# Nanobody replacements at the surface of a SAM domain-containing protein

The nanobody covered a mostly helical surface on a SAM domain-containing protein from Neopterygii. The patch was rich in arginine, with histidine, glutamine and a few nonpolar side chains interspersed, and it extended to a helical stretch bearing acidic residues.

Target sequence: MSLPKRVSLWTVVDVFDWVKEQYPNQKSVLQVAIFKHDISGRALLRMGEHQLERMGVEVEHLQEILLDILLLRVQEELENLNDIFSECFSS

Starting nanobody (VHH): EVKLVESGGGLVQPGGSLRLSCAASGFTSGNNIDGWYRQTPGKQRDLVADIDYNGYASYGDSVKGRFTISRDNTKNTVYLQMNSLKPEDTAVYYCARENIFDGPRPAYWGQGTQVTVSS

The two are predicted to dock like this:
Amino acid sequence: MSLPKRVSLWTVVDVFDWVKEQYPNQKSVLQVAIFKHDISGRALLRMGEHQLERMGVEVEHLQEILLDILLLRVQEELENLNDIFSECFSS
Amino acid sequence: EVKLVESGGGLVQPGGSLRLSCAASGFTSGNNIDGWYRQTPGKQRDLVADIDYNGYASYGDSVKGRFTISRDNTKNTVYLQMNSLKPEDTAVYYCARENIFDGPRPAYWGQGTQVTVSS
């Protein structure tokens, strides 16, 4: 199972679905916050410690979520590079 | 209240370069995402590039590798360096500001600056 879109194109519903799959034990706090603040993929990619604390994330979970957001940023950048390479090699 | 003022637009030949500036007045925070959008007549505004207060940038597919967004936090200004310009880049370019916690739509828009790429 995978999302077909780049993270920067994720809608609020896409972000909600990702949170639900990624954090089953924490899903109520983050799920509410995603819809309360209409957090899109573009917003999610910019979340740091302060932003996550404002969303109600507890201190013991911050590092896990920050790492997962960093991985989403890496995924986004790898997809950007893949697009560039595909254009270069498809001619 | 936030006000955004664009400058730097104009007429340029294909292959040329322009640098757009967006000067912001008013409050700026770590929760802001600032961006450049463009619009041709009869079309919706399309995201060109955006950047947050900490400098994390992203780009639309049609401008990747040609445009660079940057910000100078000491001047509260966001820049769009546009290189290798093509006629299809012709549009009105708008600066816009979004807050991470207020949904995916910018709350503030500049007046727009015309960019025309033509021989």

Residues were numbered sequentially along each chain, without an antibody numbering scheme. All structures and effects on binding were a prediction model's plausible guesses, and none was measured. Each candidate was made from, and compared with, the best design so far, called the template.

## N31H

Binder N31, in CDR1, formed a hydrogen bond with target Q51. Replacing it with histidine was predicted to diminish binding sharply. No reliable pose emerged, perhaps because the bulkier ring could not reproduce the small amide's contact.

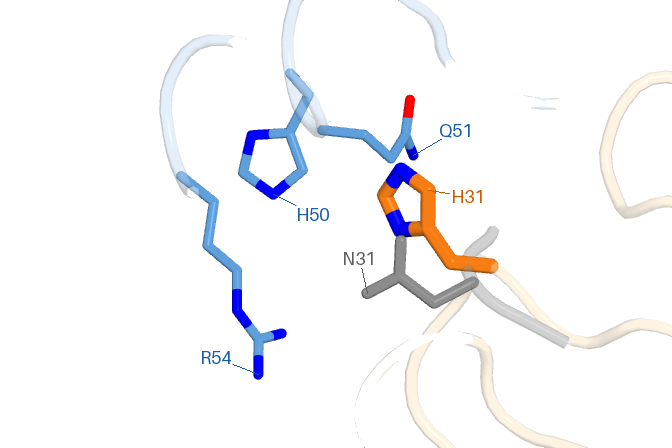
N31H overlaid on the template's pose, with the old side chain gray, the new one orange and target H50, Q51 and R54 blue. These views use one predicted model apiece and draw its polar contacts as dashes; the text goes by what most predictions agree on, which may be fewer bonds.

## N31D

The same asparagine, the partner of target Q51, was changed to aspartate. This was predicted to boost binding, and the candidate became the template. D31 kept the hydrogen bond and added a salt bridge to target R54. The gain probably came from adding a complementary charge with almost no change in shape.

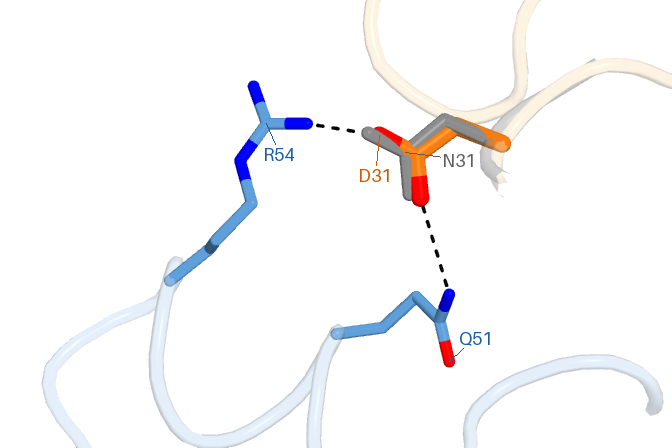
N31D beside target Q51 and R54.

## I33Q + A57D

Binder I33 in CDR1 rested against target R46, which A57 in CDR2 only grazed. Glutamine and aspartate in their places were predicted to be strongly deleterious. The complex could not be modelled with confidence. Lost nonpolar packing may have contributed, but neither replacement was tested alone.

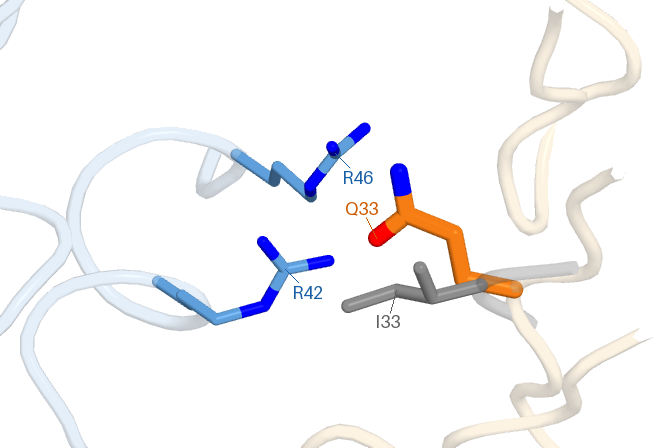
I33Q with target R42 and R46.

## I33V

Binder I33, lying against target R46, was shortened to valine. The replacement was predicted to diminish binding. V33 still met R46, and in CDR3, I100 gained contacts with target M47 and Q51, and F101 with target I39. These contacts did not explain the decline.

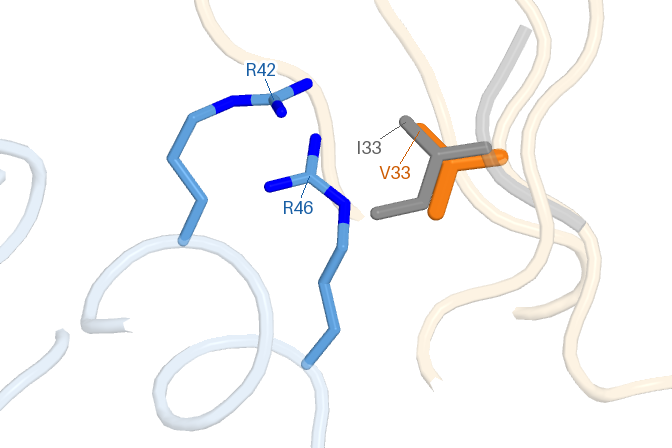
I33V near target R42 and R46.

## Y56Q

In CDR2, binder Y56 leaned on target R46, made a backbone hydrogen bond with it, and also hydrogen-bonded to target E77. Glutamine here was predicted to diminish binding greatly. No dependable pose remained, suggesting that a flexible amide could not substitute for the broad ring and its hydroxyl.

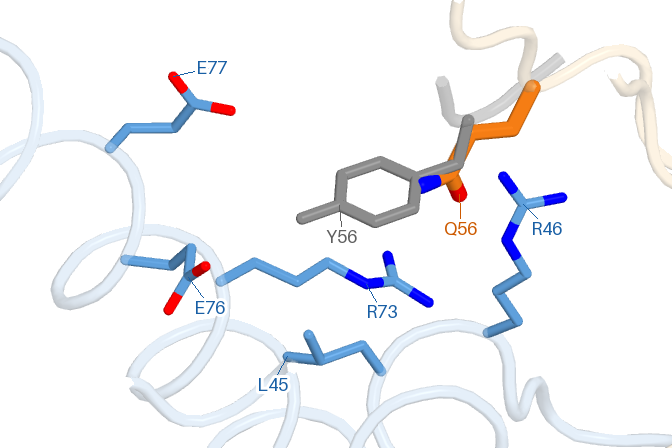
Y56Q among target L45, R46, R73, E76 and E77.

## D50Q + Y56D

This candidate altered two CDR2 residues: D50, salt-bridged to target R42 and R46, and Y56, which contacted target R46 and E77. The pair was predicted to be highly deleterious, and the nanobody's placement became uncertain. Removing the salt bridges, losing the ring or putting an acid near E77 could each have been responsible.

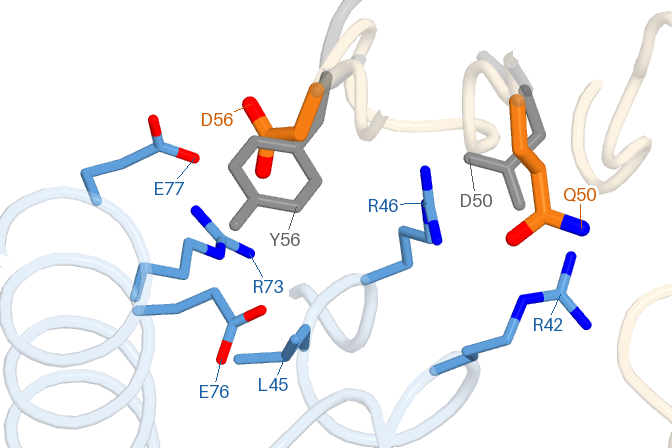
D50Q + Y56D overlaid on the template's pose, with target R42, R46 and E77 among the residues drawn.

## G30R

Binder G30 in CDR1, which only brushed target Q51, became arginine. The change was predicted to be neutral, and the template was retained. R30 lay against target H50 and made a backbone hydrogen bond with Q51, while binder D31 and I100 gained contacts with H50 and Q51, respectively. The cost of ordering a long side chain may have offset these additions.

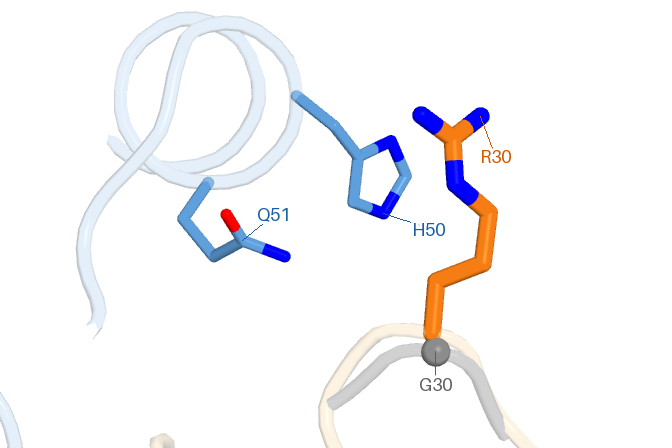
G30R beside target H50 and Q51.

## D31E

Binder D31, which linked target Q51 and R54, was lengthened to glutamate. This was predicted to be deleterious. E31 preserved both interactions, and binder Y53 gained hydrogen bonds to target Q51 and the R46 backbone, but binder Y56 lost its backbone hydrogen bond with R46. The extra methylene may have shifted the neighbouring loop.

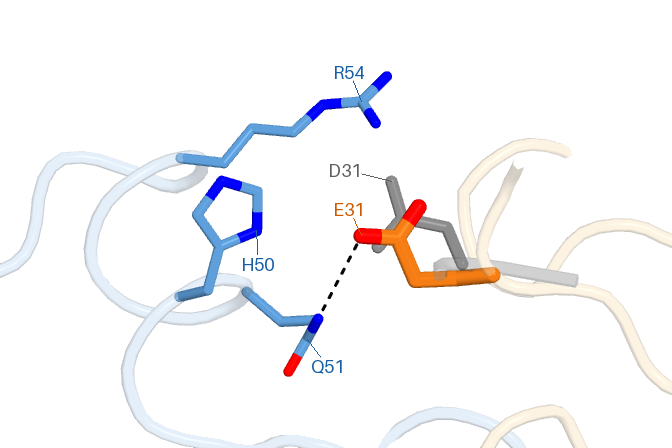
D31E with target H50, Q51 and R54.

## F101N

In CDR3, binder F101 nestled among target H37, M47, Q51, R54 and M55. Exchanging it for asparagine was predicted to diminish binding severely, and no convincing complex was obtained. A small polar side chain probably could not fill this methionine-lined patch.

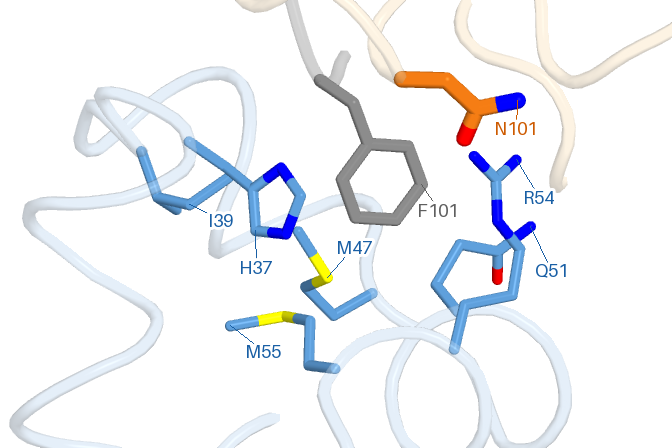
F101N overlaid on the template's pose, amid target H37, I39, M47, Q51, R54 and M55.

## D50K + A57W

Lysine replaced binder D50, the partner of target R42 and R46, and tryptophan replaced A57, at the fringe of R46. Together they were predicted to be very deleterious. The pose was unresolved. Repulsion between lysine and the arginines seemed a likely cause, although crowding by tryptophan could not be excluded.

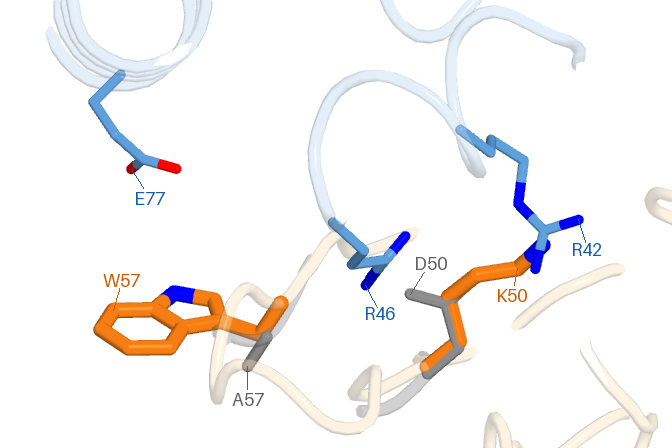
D50K + A57W overlaid on the template's pose, near target R42, R46 and E77.

## D31S

Serine took the place of binder D31, with its hydrogen bond to target Q51 and salt bridge to target R54. The replacement was predicted to diminish binding. S31 hardly reached Q51 and lacked the salt bridge, which probably explained the decline. Nearby, binder Y53 gained a hydrogen bond with target R46 as Y56 lost one.

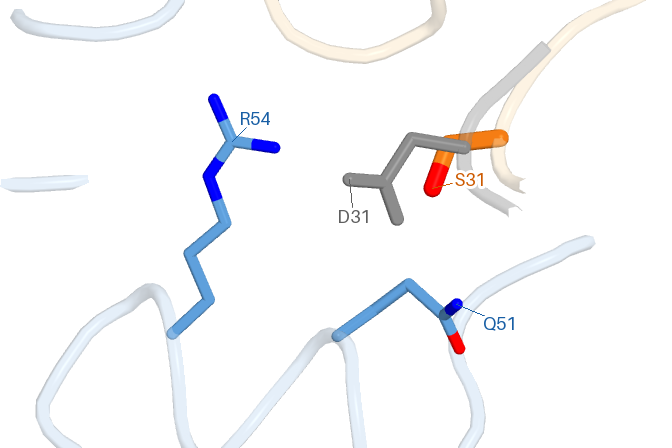
D31S beside target Q51 and R54.

## I33V + S58M

Valine at binder position 33, where isoleucine met target R46, was combined with methionine at CDR2 position 58, where serine scarcely touched that arginine. The combination was predicted to be beneficial and became the template.

V33 stayed against R46, while M58 spread across target R42, L45 and R46. Among other shifts, binder D31 gained a hydrogen bond to target H50, and binder E98 lost its salt bridge to R42. Since I33V alone had been unfavorable, S58M appeared to supply the gain, probably by fitting a flexible nonpolar chain against the leucine and the arginines' hydrocarbon stems.

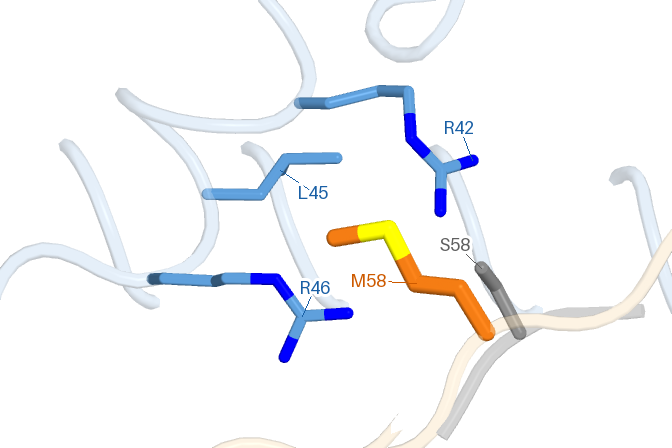
S58M with target R42, L45 and R46.

## V33N

Binder V33, in contact with target R46, was changed to asparagine. This was predicted to diminish binding markedly, leaving no trustworthy pose. As the two side chains are similar in size, the position seemed to need nonpolar character.

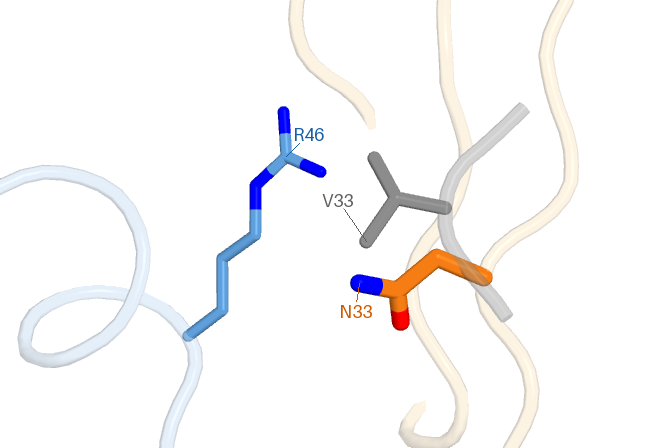
V33N next to target R46.

## I100V + F101T

Two CDR3 residues were made smaller: I100, which touched target R46 and Q51, and F101, which lay among target H37, I39, Q51, R54 and M55. The double replacement was predicted to be strongly deleterious. No reliable arrangement was found. Loss of the ring was a plausible cause, given F101N, but the effect of I100V was not isolated.

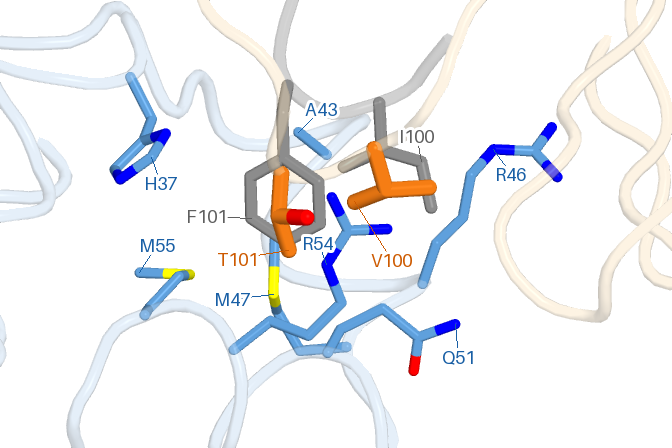
I100V + F101T with target H37, A43, R46, M47, Q51, R54 and M55.

## M58F

Binder M58, spanning target R42, L45 and R46, became phenylalanine. The ring was predicted to diminish binding. F58 kept those contacts and reached target S8, and binder G103 gained a backbone hydrogen bond with target H37. However, binder G30, D31 and Y56 lost hydrogen bonds to target Q51, H50 and E77, respectively. The rigid ring may have nudged the nanobody out of register.

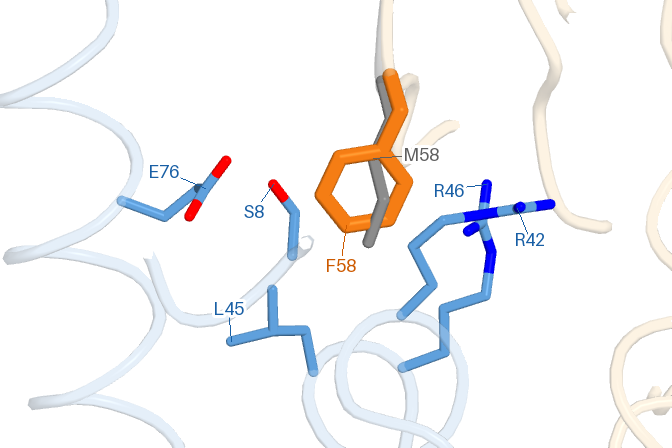
M58F among target S8, R42, L45, R46 and E76.

## E98Y

Binder E98 in CDR3 had no consistent target contact in this template. Tyrosine there was predicted to boost binding, and the candidate became the template. Y98 only skimmed target R46, while binder I100 traded target Q51 for A43 and M47. The benefit may have been indirect, through better seating of CDR3 on nonpolar surface.

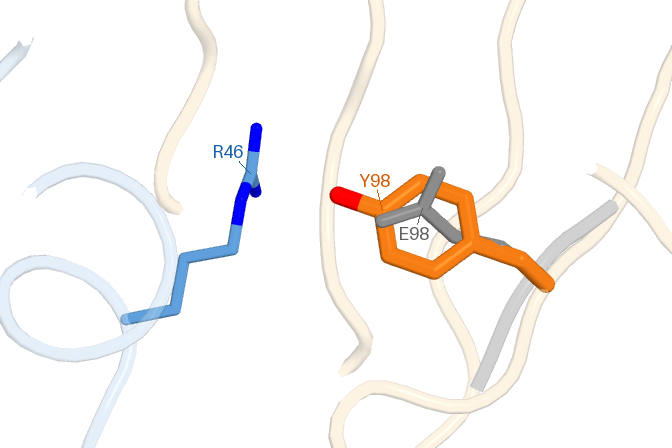
E98Y near target R46.

## V33E

Glutamate replaced binder V33, which rested on target R46. It was predicted to be severely deleterious, and the model settled on no clear pose. Although an acid can pair with arginine, this position apparently needed nonpolar packing. Binder D50 and D52 already paired with the charge of R46.

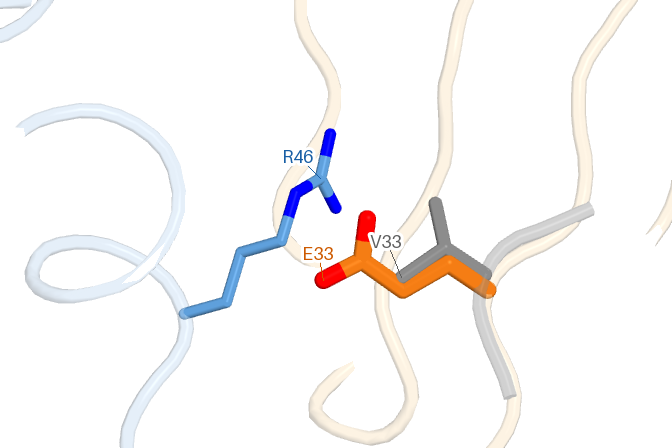
V33E overlaid on the template's pose, beside target R46.

## D31L

Binder D31, hydrogen-bonded to target H50 and Q51 and salt-bridged to target R54, was changed to leucine. This was predicted to diminish binding greatly. L31 merely lay against Q51, and binder G30 lost its backbone hydrogen bond to that residue. Nonpolar contact probably could not compensate for the lost polar network.

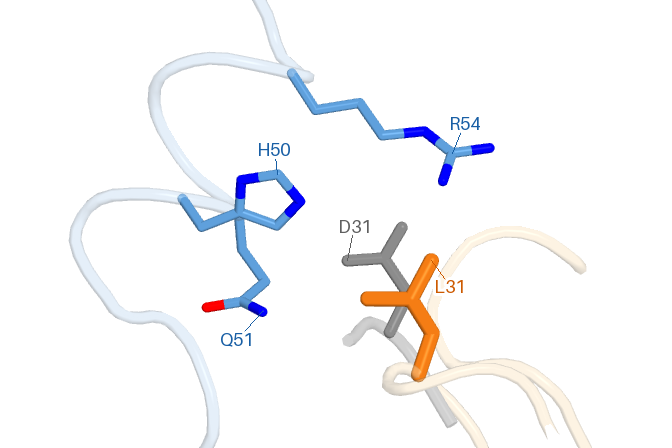
D31L with target H50, Q51 and R54.

## N31D + I33V + S58M + E98Y

The best design carried these four replacements, which together were predicted to boost binding greatly over the start. Its interface was modelled with moderate confidence.

Final sequence: EVKLVESGGGLVQPGGSLRLSCAASGFTSGDNVDGWYRQTPGKQRDLVADIDYNGYAMYGDSVKGRFTISRDNTKNTVYLQMNSLKPEDTAVYYCARYNIFDGPRPAYWGQGTQVTVSS

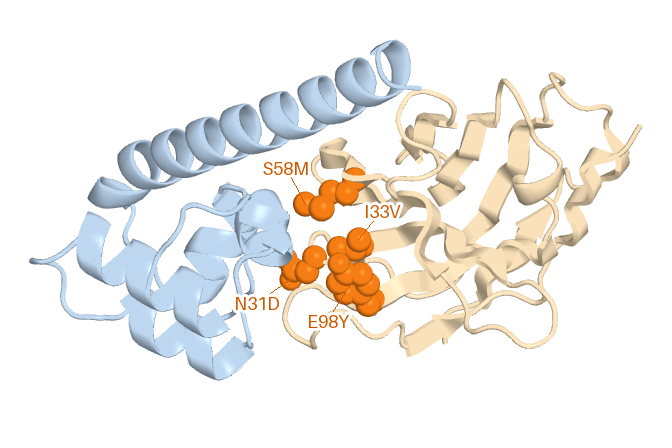
The final complex, with the target pale blue, the binder pale orange and the side chains of N31D, I33V, S58M and E98Y as orange spheres.

## What the predictions favored

The predictions favored a binder that met the target's arginines with both charge and nonpolar packing. Binder D50 paired with target R42 and R46, and D52, which was never varied, with R46. At binder position 31, a short acid best suited target H50, Q51 and R54.

Around target R46, the preferred binder residues were a branched nonpolar side chain at 33, tyrosine at 56 and flexible methionine at 58. In CDR3, the ring of F101 covered the patch around target H37 and M55, I100 lay on target A43, R46 and M47, and tyrosine was favored over glutamate at 98 despite little direct contact.

The predictions argued against polar residues at binder position 33, polar substitutes for the rings at 56 and 101, phenylalanine at 58, and longer or uncharged side chains at 31. Removing the acid at 50 also fared badly, though it was tested only alongside other replacements. Added contacts alone were a poor guide to predicted binding, particularly when existing hydrogen bonds were lost in exchange.